Client: The site on this DUF115 domain-containing protein mixes exposed hydrophobic side chains, glycine-rich backbone and acidic helices. How can a nanobody cover the greasy parts while satisfying the polar groups beside them?

The target sequence is: MGHNVVALITKQKPIKEKLEFIEMPNFVEKGFYIIPLNACHSIYLEKKWGIYLEEDEEYFGGLGNIIYLKTIEKIAIEIGITDYALIGTDYFGGIGSQAAKVYKNSKQITIKNAKNYDENCLVGVDINSTLRAIGVIKERNKDEFDTINLSHYRCFEKYYEKYEKYCEE

The starting nanobody, numbered sequentially along its chain, is: EVQLVESGGGQVETGGSLRLSCQASGSTSTIFRMAWFRQRPGKEREFVATIKVINGFTTYGSSVKGRFTISRDNAKSTVYLQMNSLKPEDTAVYYCYAMTYDSESWGQGTQVTVSS

A model of the two together, with the target as the first chain:
């Protein structure tokens, strides 16, 4: 089975009432919150919040699962998180890529010696480096990704079906 | 479960064109990605093209970009691969692939043979 997600990962507890208001699910694994993102839902939020997007606005996500960083950062502010990893996967049929970015004190930071990714429109560093930066301590014989069971969260499309209309032009 | 049936393979001369079709059946409403892969003689299976169902975004393997086009019909149950400017190195078994929320499915494959 493939792995096709865009998500925020954080040790900080998000504000439950804010998540409910914008209709975003979350999951908890080993003390970390997994907060899935969706491109069509992000368009709904952009309209709801009146987010101004410039022609060359930076985005994150792969193969039509594009979410603008400005929108992602506003989501993080609304749900009350400042330290988080933004992760993306696009794995299918035994191939694919990943990317991630990390935020501390609501600012994107760089990680020394991280592996760079720039494939399938996913641009960033390796997911494991960002998970270490937000405090994942890997278990013996597991990487950080597997330590917090991210391999079990392969697709979140079903949680955002009602927003599909926002991707239709 | 999703079942996939490819068609349209055959023999064609260098420079020719073929159009492959893949029809999905079963629980097709949960498909969010369809793709084509191929296995050339003596090689590992490789990615050819993919399309995301919700928004129609496509991407291609570097060896076929500009020559092959993936598309999907409005019913969202059939995917096509238009192969133009075919070369002998495109000779392969072509496999349809579908990804659903909780599974992936492969077709049986269809042979494409490009002669010099």
């Amino acid at each position: 089975m493939g792995h096709n997600v865009v998500a925020l990962i954080t040790k900080q507890k998000p504000i439950k009432e804010k998540l409910e208001f914008i209709e975003m699910p979350n999951f908890v694994e080993k003390g970390f919150y997994i907060i899935p993102l969706n491109a069509c839902h992000s368009i709904y939020l952009e309209k709801k919040w009146g987010i101004y997007l410039e022609e060359d606005e930076e985005y994150f996500g792969g193969l039509g699962n594009i979410i603008y960083l400005k929108t992602i950062e506003k989501i993080a502010i609304e749900i009350g998180i400042t330290d988080y990893a933004l992760i993306g996967t696009d794995y299918f049929g035994g191939i694919g890529s990943q990317a991630a970015k990390v935020y501390k004190n609501s600012k994107q930071i760089t990680i020394k010696n991280a592996k760079n990714y720039d494939e399938n429109c996913l641009v960033g560093v390796d997911i494991n480096s960002t998970l270490r930066a937000i405090g994942v301590i890997k278990e013996r014989n597991k990487d950080e990704f597997d330590t917090i069971n991210l391999s079990h969260y392969r697709c979140f499309e079903k949680y955002y079906e009602k927003y599909e209309k926002y991707c239709e032009e | 479960e999703v079942q996939l049936v490819e068609s349209g393979g055959g023999q064609v001369e260098t420079g020719g064109s073929l159009r492959l079709s893949c029809q999905a059946s079963g629980s097709t409403s949960t498909i969010f990605r369809m793709a084509w892969f191929r296995q050339r003689p003596g090689k590992e299976r490789e990615f050819v093209a993919t399309i995301k169902v919700i928004n129609g975004f496509t991407t291609y393997g570097s060896s076929v970009k500009g020559r092959f086009t993936i598309s999907r019909d409005n019913a969202k149950s059939t995917v096509y691969l238009q192969m133009n400017s075919l070369k002998p190195e495109d000779t392969a078994v072509y496999y349809c692939y579908a990804m659903t929320y909780d599974s992936e499915s492969w077709g049986q494959g269809t042979q494409v043979t490009v002669s010099s």

Consultant: We can judge each variant against the template, meaning the leading design at that point. Every structure and effect here comes from computational prediction, not measurement.

Client: What about F32T, in the nanobody's CDR1?

Consultant: Phe32 lies against target Asn4, Cys155 and Glu157. The substitution is expected to leave affinity about unchanged, so the template stays. Threonine keeps only Glu157, while binder Ile54 reaches target Cys40. The ring appears dispensable.

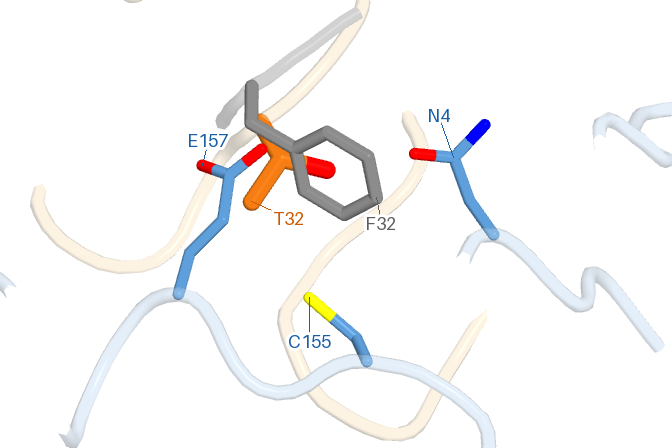
F32T near target Asn4, Cys155 and Glu157, with the old side chain gray, the new one orange and the target's residues blue. Throughout, dashed lines are the polar contacts of just the one model drawn; only those that persist from model to model count as bonds in the text.

Client: And F32H with D102Q?

Consultant: These replace the same ring and CDR3's Asp102, which grazes target Met1. A large reduction in affinity is expected. The nanobody cannot be placed reliably, so there are no contacts to explain why.

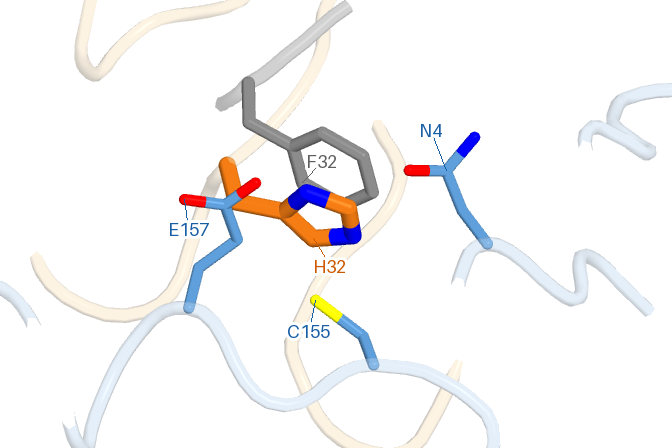
F32H with target Asn4, Cys155 and Glu157.

Client: What do R33F and S103M do?

Consultant: CDR1's Arg33 forms a salt bridge with target Asp90, hydrogen-bonds to Asn4 and touches Phe92. CDR3's Ser103 only brushes target Met1. Together they are expected to reduce affinity sharply, and the binding mode becomes uncertain. Phenylalanine cannot supply arginine's polar bonds, a plausible cause, though not an isolated one.

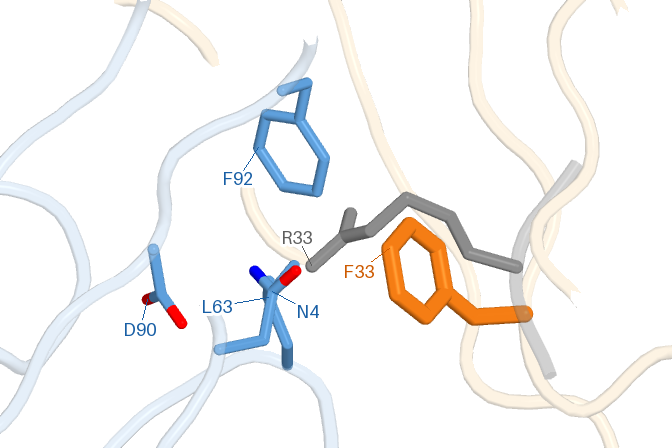
R33F with target Asn4, Asp90 and Phe92.

Client: How about M99Q?

Consultant: Met99, in CDR3, rests against target Gly2 and Asn4. This substitution is expected to enhance affinity, and the variant becomes the template. Glutamine hydrogen-bonds to Asn4. Similar in length to methionine, it probably suits this polar spot because its amide can both donate and accept hydrogen bonds.

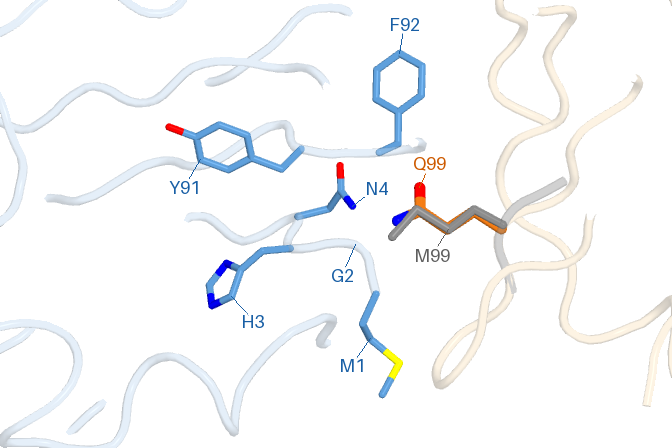
M99Q with target Gly2, Asn4 and Tyr91.

Client: What follows from F32Y with Y97D?

Consultant: Phe32 sits by target Asn4, Cys155 and Glu157. CDR3's Tyr97 covers target Phe92 and Gly93, hydrogen-bonding to the latter's backbone. Affinity is expected to fall steeply, and no dependable arrangement emerges. Putting a short, charged aspartate beside Phe92 may be costly, but either substitution could contribute.

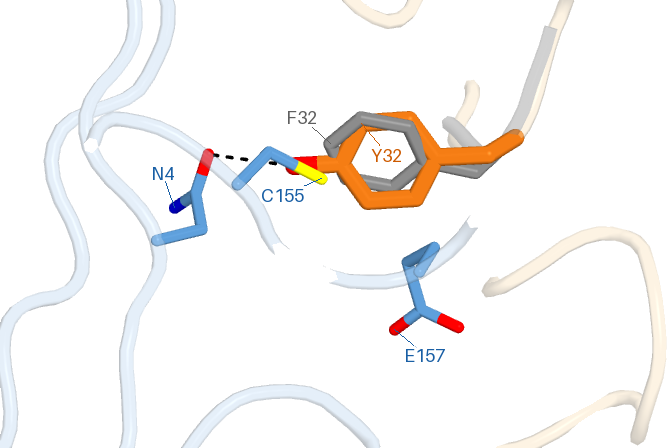
F32Y with target Asn4, Cys155 and Glu157.

Client: And I54L with Y101M?

Consultant: CDR2's Ile54 touches target Glu164. CDR3's Tyr101 lies along target Glu157 and Lys158 and hydrogen-bonds to Glu161. The pair is expected to reduce affinity. Leucine keeps Glu164, while methionine meets target Cys155, Phe156 and Lys158 without bonding to Glu161. Binder Arg33 also loses its bond to target Asn4. Those missing bonds may explain the decline.

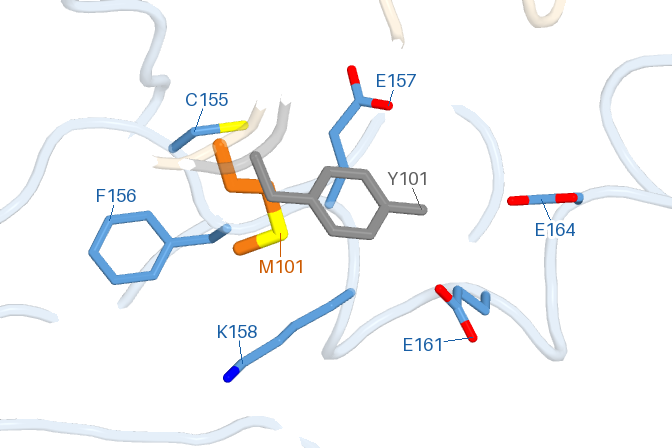
Y101M with target Cys155, Phe156, Lys158 and Glu161.

Client: What about Y97L with E104Q?

Consultant: Tyr97 covers target Phe92 and bonds to Gly93, while CDR3's Glu104 hydrogen-bonds to the backbone of target Met1 and Gly93. Much lower affinity is expected. The nanobody shifts, and leucine retains only Phe92. Glutamine bonds to target Asn4 and the Tyr91 and Gly93 backbone, but binder Phe32 and Arg33 lose Asn4. The new bonds apparently cannot offset the disturbance.

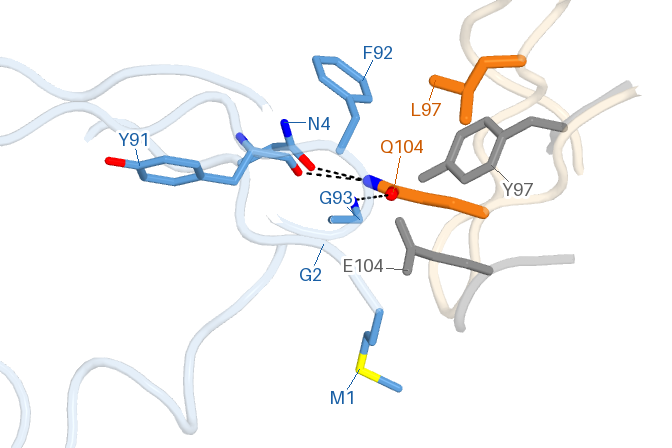
Y97L and E104Q with target Met1, Asn4, Phe92 and Gly93.

Client: How does T50Y fare?

Consultant: Thr50, in CDR2, touches target Phe92. This substitution alone is expected to reduce affinity greatly. Tyrosine meets target Leu63 instead, and framework Phe47 and Phe37 lose target Phe92 and Gly93, respectively. Although binder Lys52 gains a salt bridge to target Glu157, the ring probably crowds the hydrophobic center.

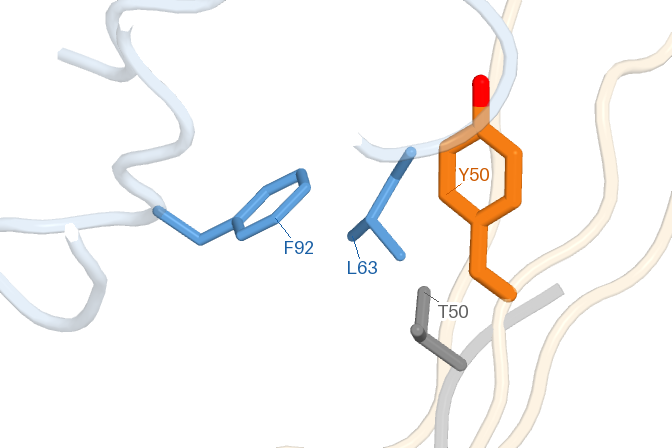
T50Y with target Leu63 and Phe92.

Client: And F57Y with Y97S?

Consultant: CDR2's Phe57 lies over target Leu63 and Gly64, and Tyr97 over target Phe92 and Gly93. The expected result is a major loss of affinity, with no trustworthy placement. Every variant so far that replaces Tyr97 fares badly, suggesting that its ring and hydrogen bond matter, although each carries another substitution.

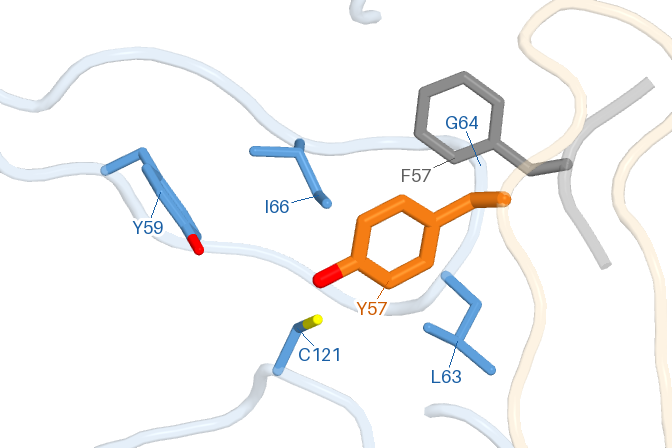
F57Y with target Leu63 and Gly64.

Client: What about K52R with F57Y?

Consultant: CDR2's Lys52 hydrogen-bonds to the backbone of target Leu63, which Phe57 also contacts. This combination is expected to enhance affinity, and both substitutions enter the template. Arginine bonds to the target's Gly64 backbone, touches Asn65 and forms a salt bridge with Glu157. Its broad guanidinium may help it span these partners, though its share of the gain is unknown. Tyrosine keeps target Leu63 and Gly64, and being tolerated here points toward Y97S as the previous variant's problem.

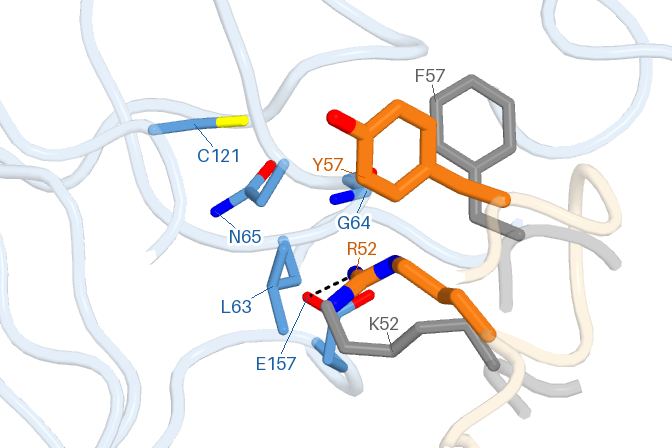
K52R and F57Y with target Leu63, Gly64, Asn65 and Glu157.

Client: What happens with I54L and Y101L?

Consultant: Ile54 now touches target Cys40 and Glu164. Tyr101 spans target Cys155, Glu157, Lys158 and Glu161, bonding to the last. These substitutions are expected to reduce affinity severely. Leu54 keeps only Glu164, and Leu101 only Glu157. Leucine lacks tyrosine's reach and hydroxyl, which may matter on this charged helix, but the lost Cys40 contact could also count.

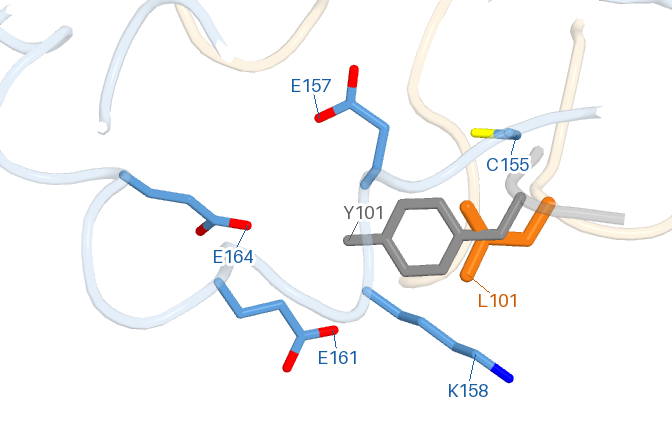
Y101L with target Cys155, Glu157, Lys158 and Glu161.

Client: And N55D with Y101P?

Consultant: CDR2's Asn55 hydrogen-bonds to the target's Gly64 backbone, and Tyr101 to target Glu161. A steep drop in affinity is expected. Neither bond survives: aspartate touches target Cys167, and proline only Cys155. Binder Tyr97 also loses its bond to target Gly93. Proline may distort CDR3, and aspartate brings negative charge to an already acidic surface.

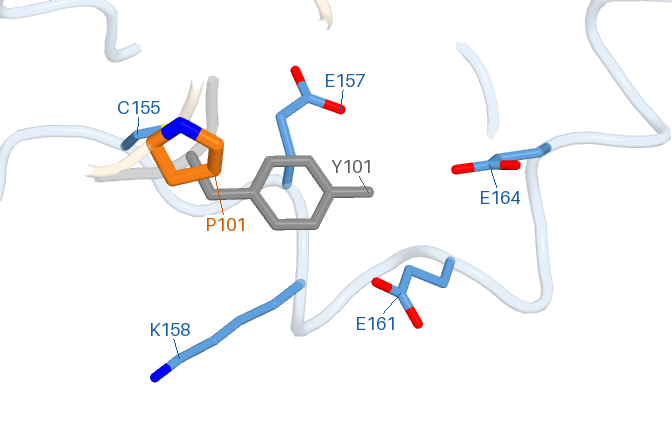
Y101P with target Cys155, Glu157, Lys158 and Glu161.

Client: How about T59L with Q99V?

Consultant: CDR2's Thr59 touches target Leu63, and Gln99 bonds to target Asn4 and the Tyr91 backbone. The two are expected to reduce affinity substantially. Leucine merely skims target Leu63 and Asn120, valine hardly reaches target Phe92, and binder Glu104 loses its bond to target Gly93. Valine cannot replace the amide's bonds, which probably contributes.

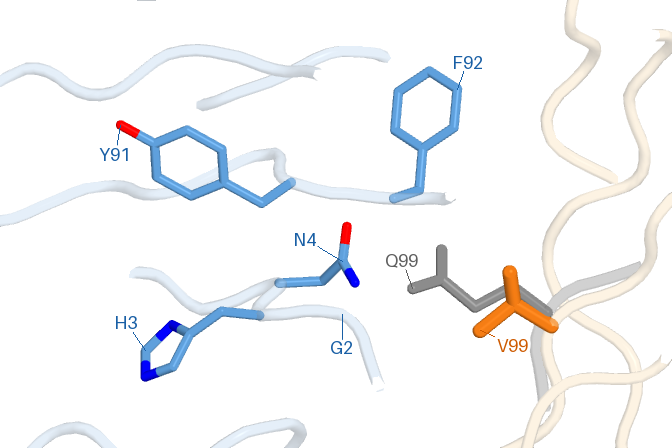
Q99V with target Asn4, Tyr91 and Phe92.

Client: What do I54V and S103K do?

Consultant: Ile54 contacts target Cys40 and Glu164, while Ser103 has no persistent partner. They are expected to enhance affinity, and both join the template. Valine keeps those contacts and adds target Cys167, while binder Arg52 moves its backbone bond from target Gly64 to Leu63. Valine may fit more snugly. Lysine finds no lasting partner, yet its charge could favor this acidic target, so the credit cannot be divided.

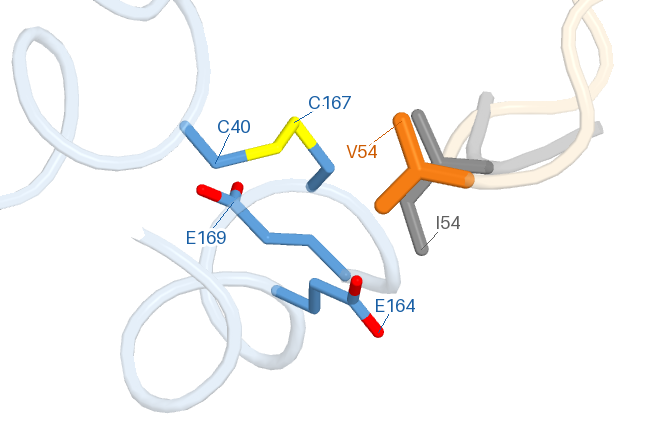
I54V with target Cys40, Glu164 and Cys167.

Client: And R33Q with E104W?

Consultant: Arg33 engages target Asn4, Asp90 and Phe92, and Glu104 bonds to the backbone of target Met1 and Gly93. Affinity is expected to drop dramatically, and the nanobody's position becomes unreliable. Glutamine cannot form the salt bridge, and tryptophan may be too bulky, but neither explanation is isolated.

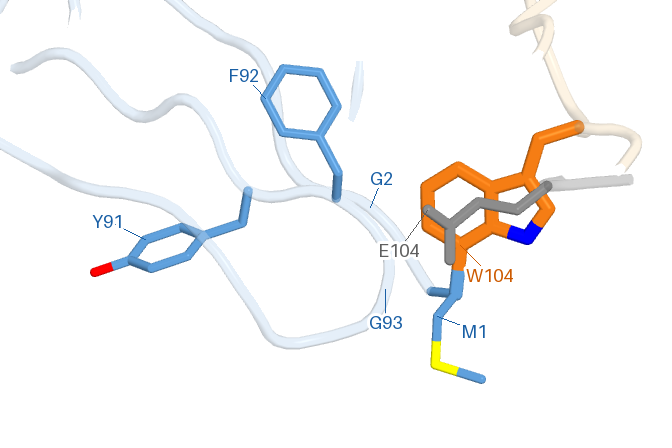
E104W with target Met1, Phe92 and Gly93.

Client: Which design comes out ahead overall?

Consultant: The one carrying K52R, I54V, F57Y, M99Q and S103K. It is expected to enhance affinity greatly over the start, and its interface is predicted with confidence.

Its sequence is: EVQLVESGGGQVETGGSLRLSCQASGSTSTIFRMAWFRQRPGKEREFVATIRVVNGYTTYGSSVKGRFTISRDNAKSTVYLQMNSLKPEDTAVYYCYAQTYDKESWGQGTQVTVSS

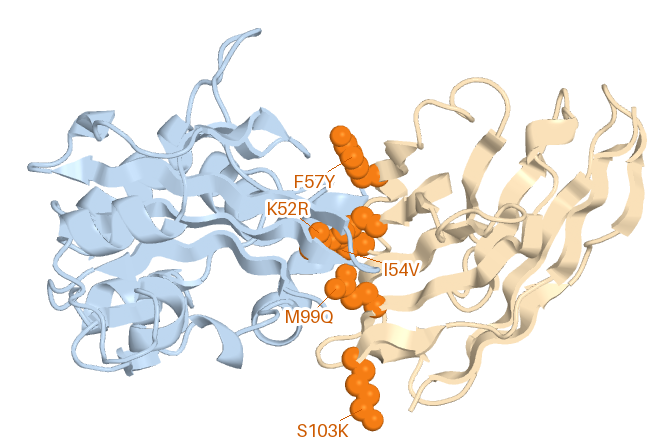
The final complex, with the target pale blue, the binder pale orange and side chains that differ from the start as orange spheres.

Client: So what does this target want from a binder?

Consultant: The predictions favor a hydrophobic center bordered by well-placed polar groups. Binder Phe37, Phe47, Tyr97 and Trp106 cover the target's Phe92, Gly93 and Ile95 patch, with a small residue at position 50. Binder Arg33 and Arg52 pair with target Asp90 and Glu157. Glutamine at binder position 99 bonds to target Asn4, and tyrosine at 101 to target Glu161, while binder Asn55 and Glu104 engage exposed backbone. Compact valine suits position 54, an aromatic ring at 57 covers target Leu63, and position 32 tolerates threonine.

The predictions argue against a bulky ring at binder position 50. They also disfavor giving up Arg33, Tyr97, Gln99, Tyr101 or Glu104, though that evidence comes mostly from paired substitutions.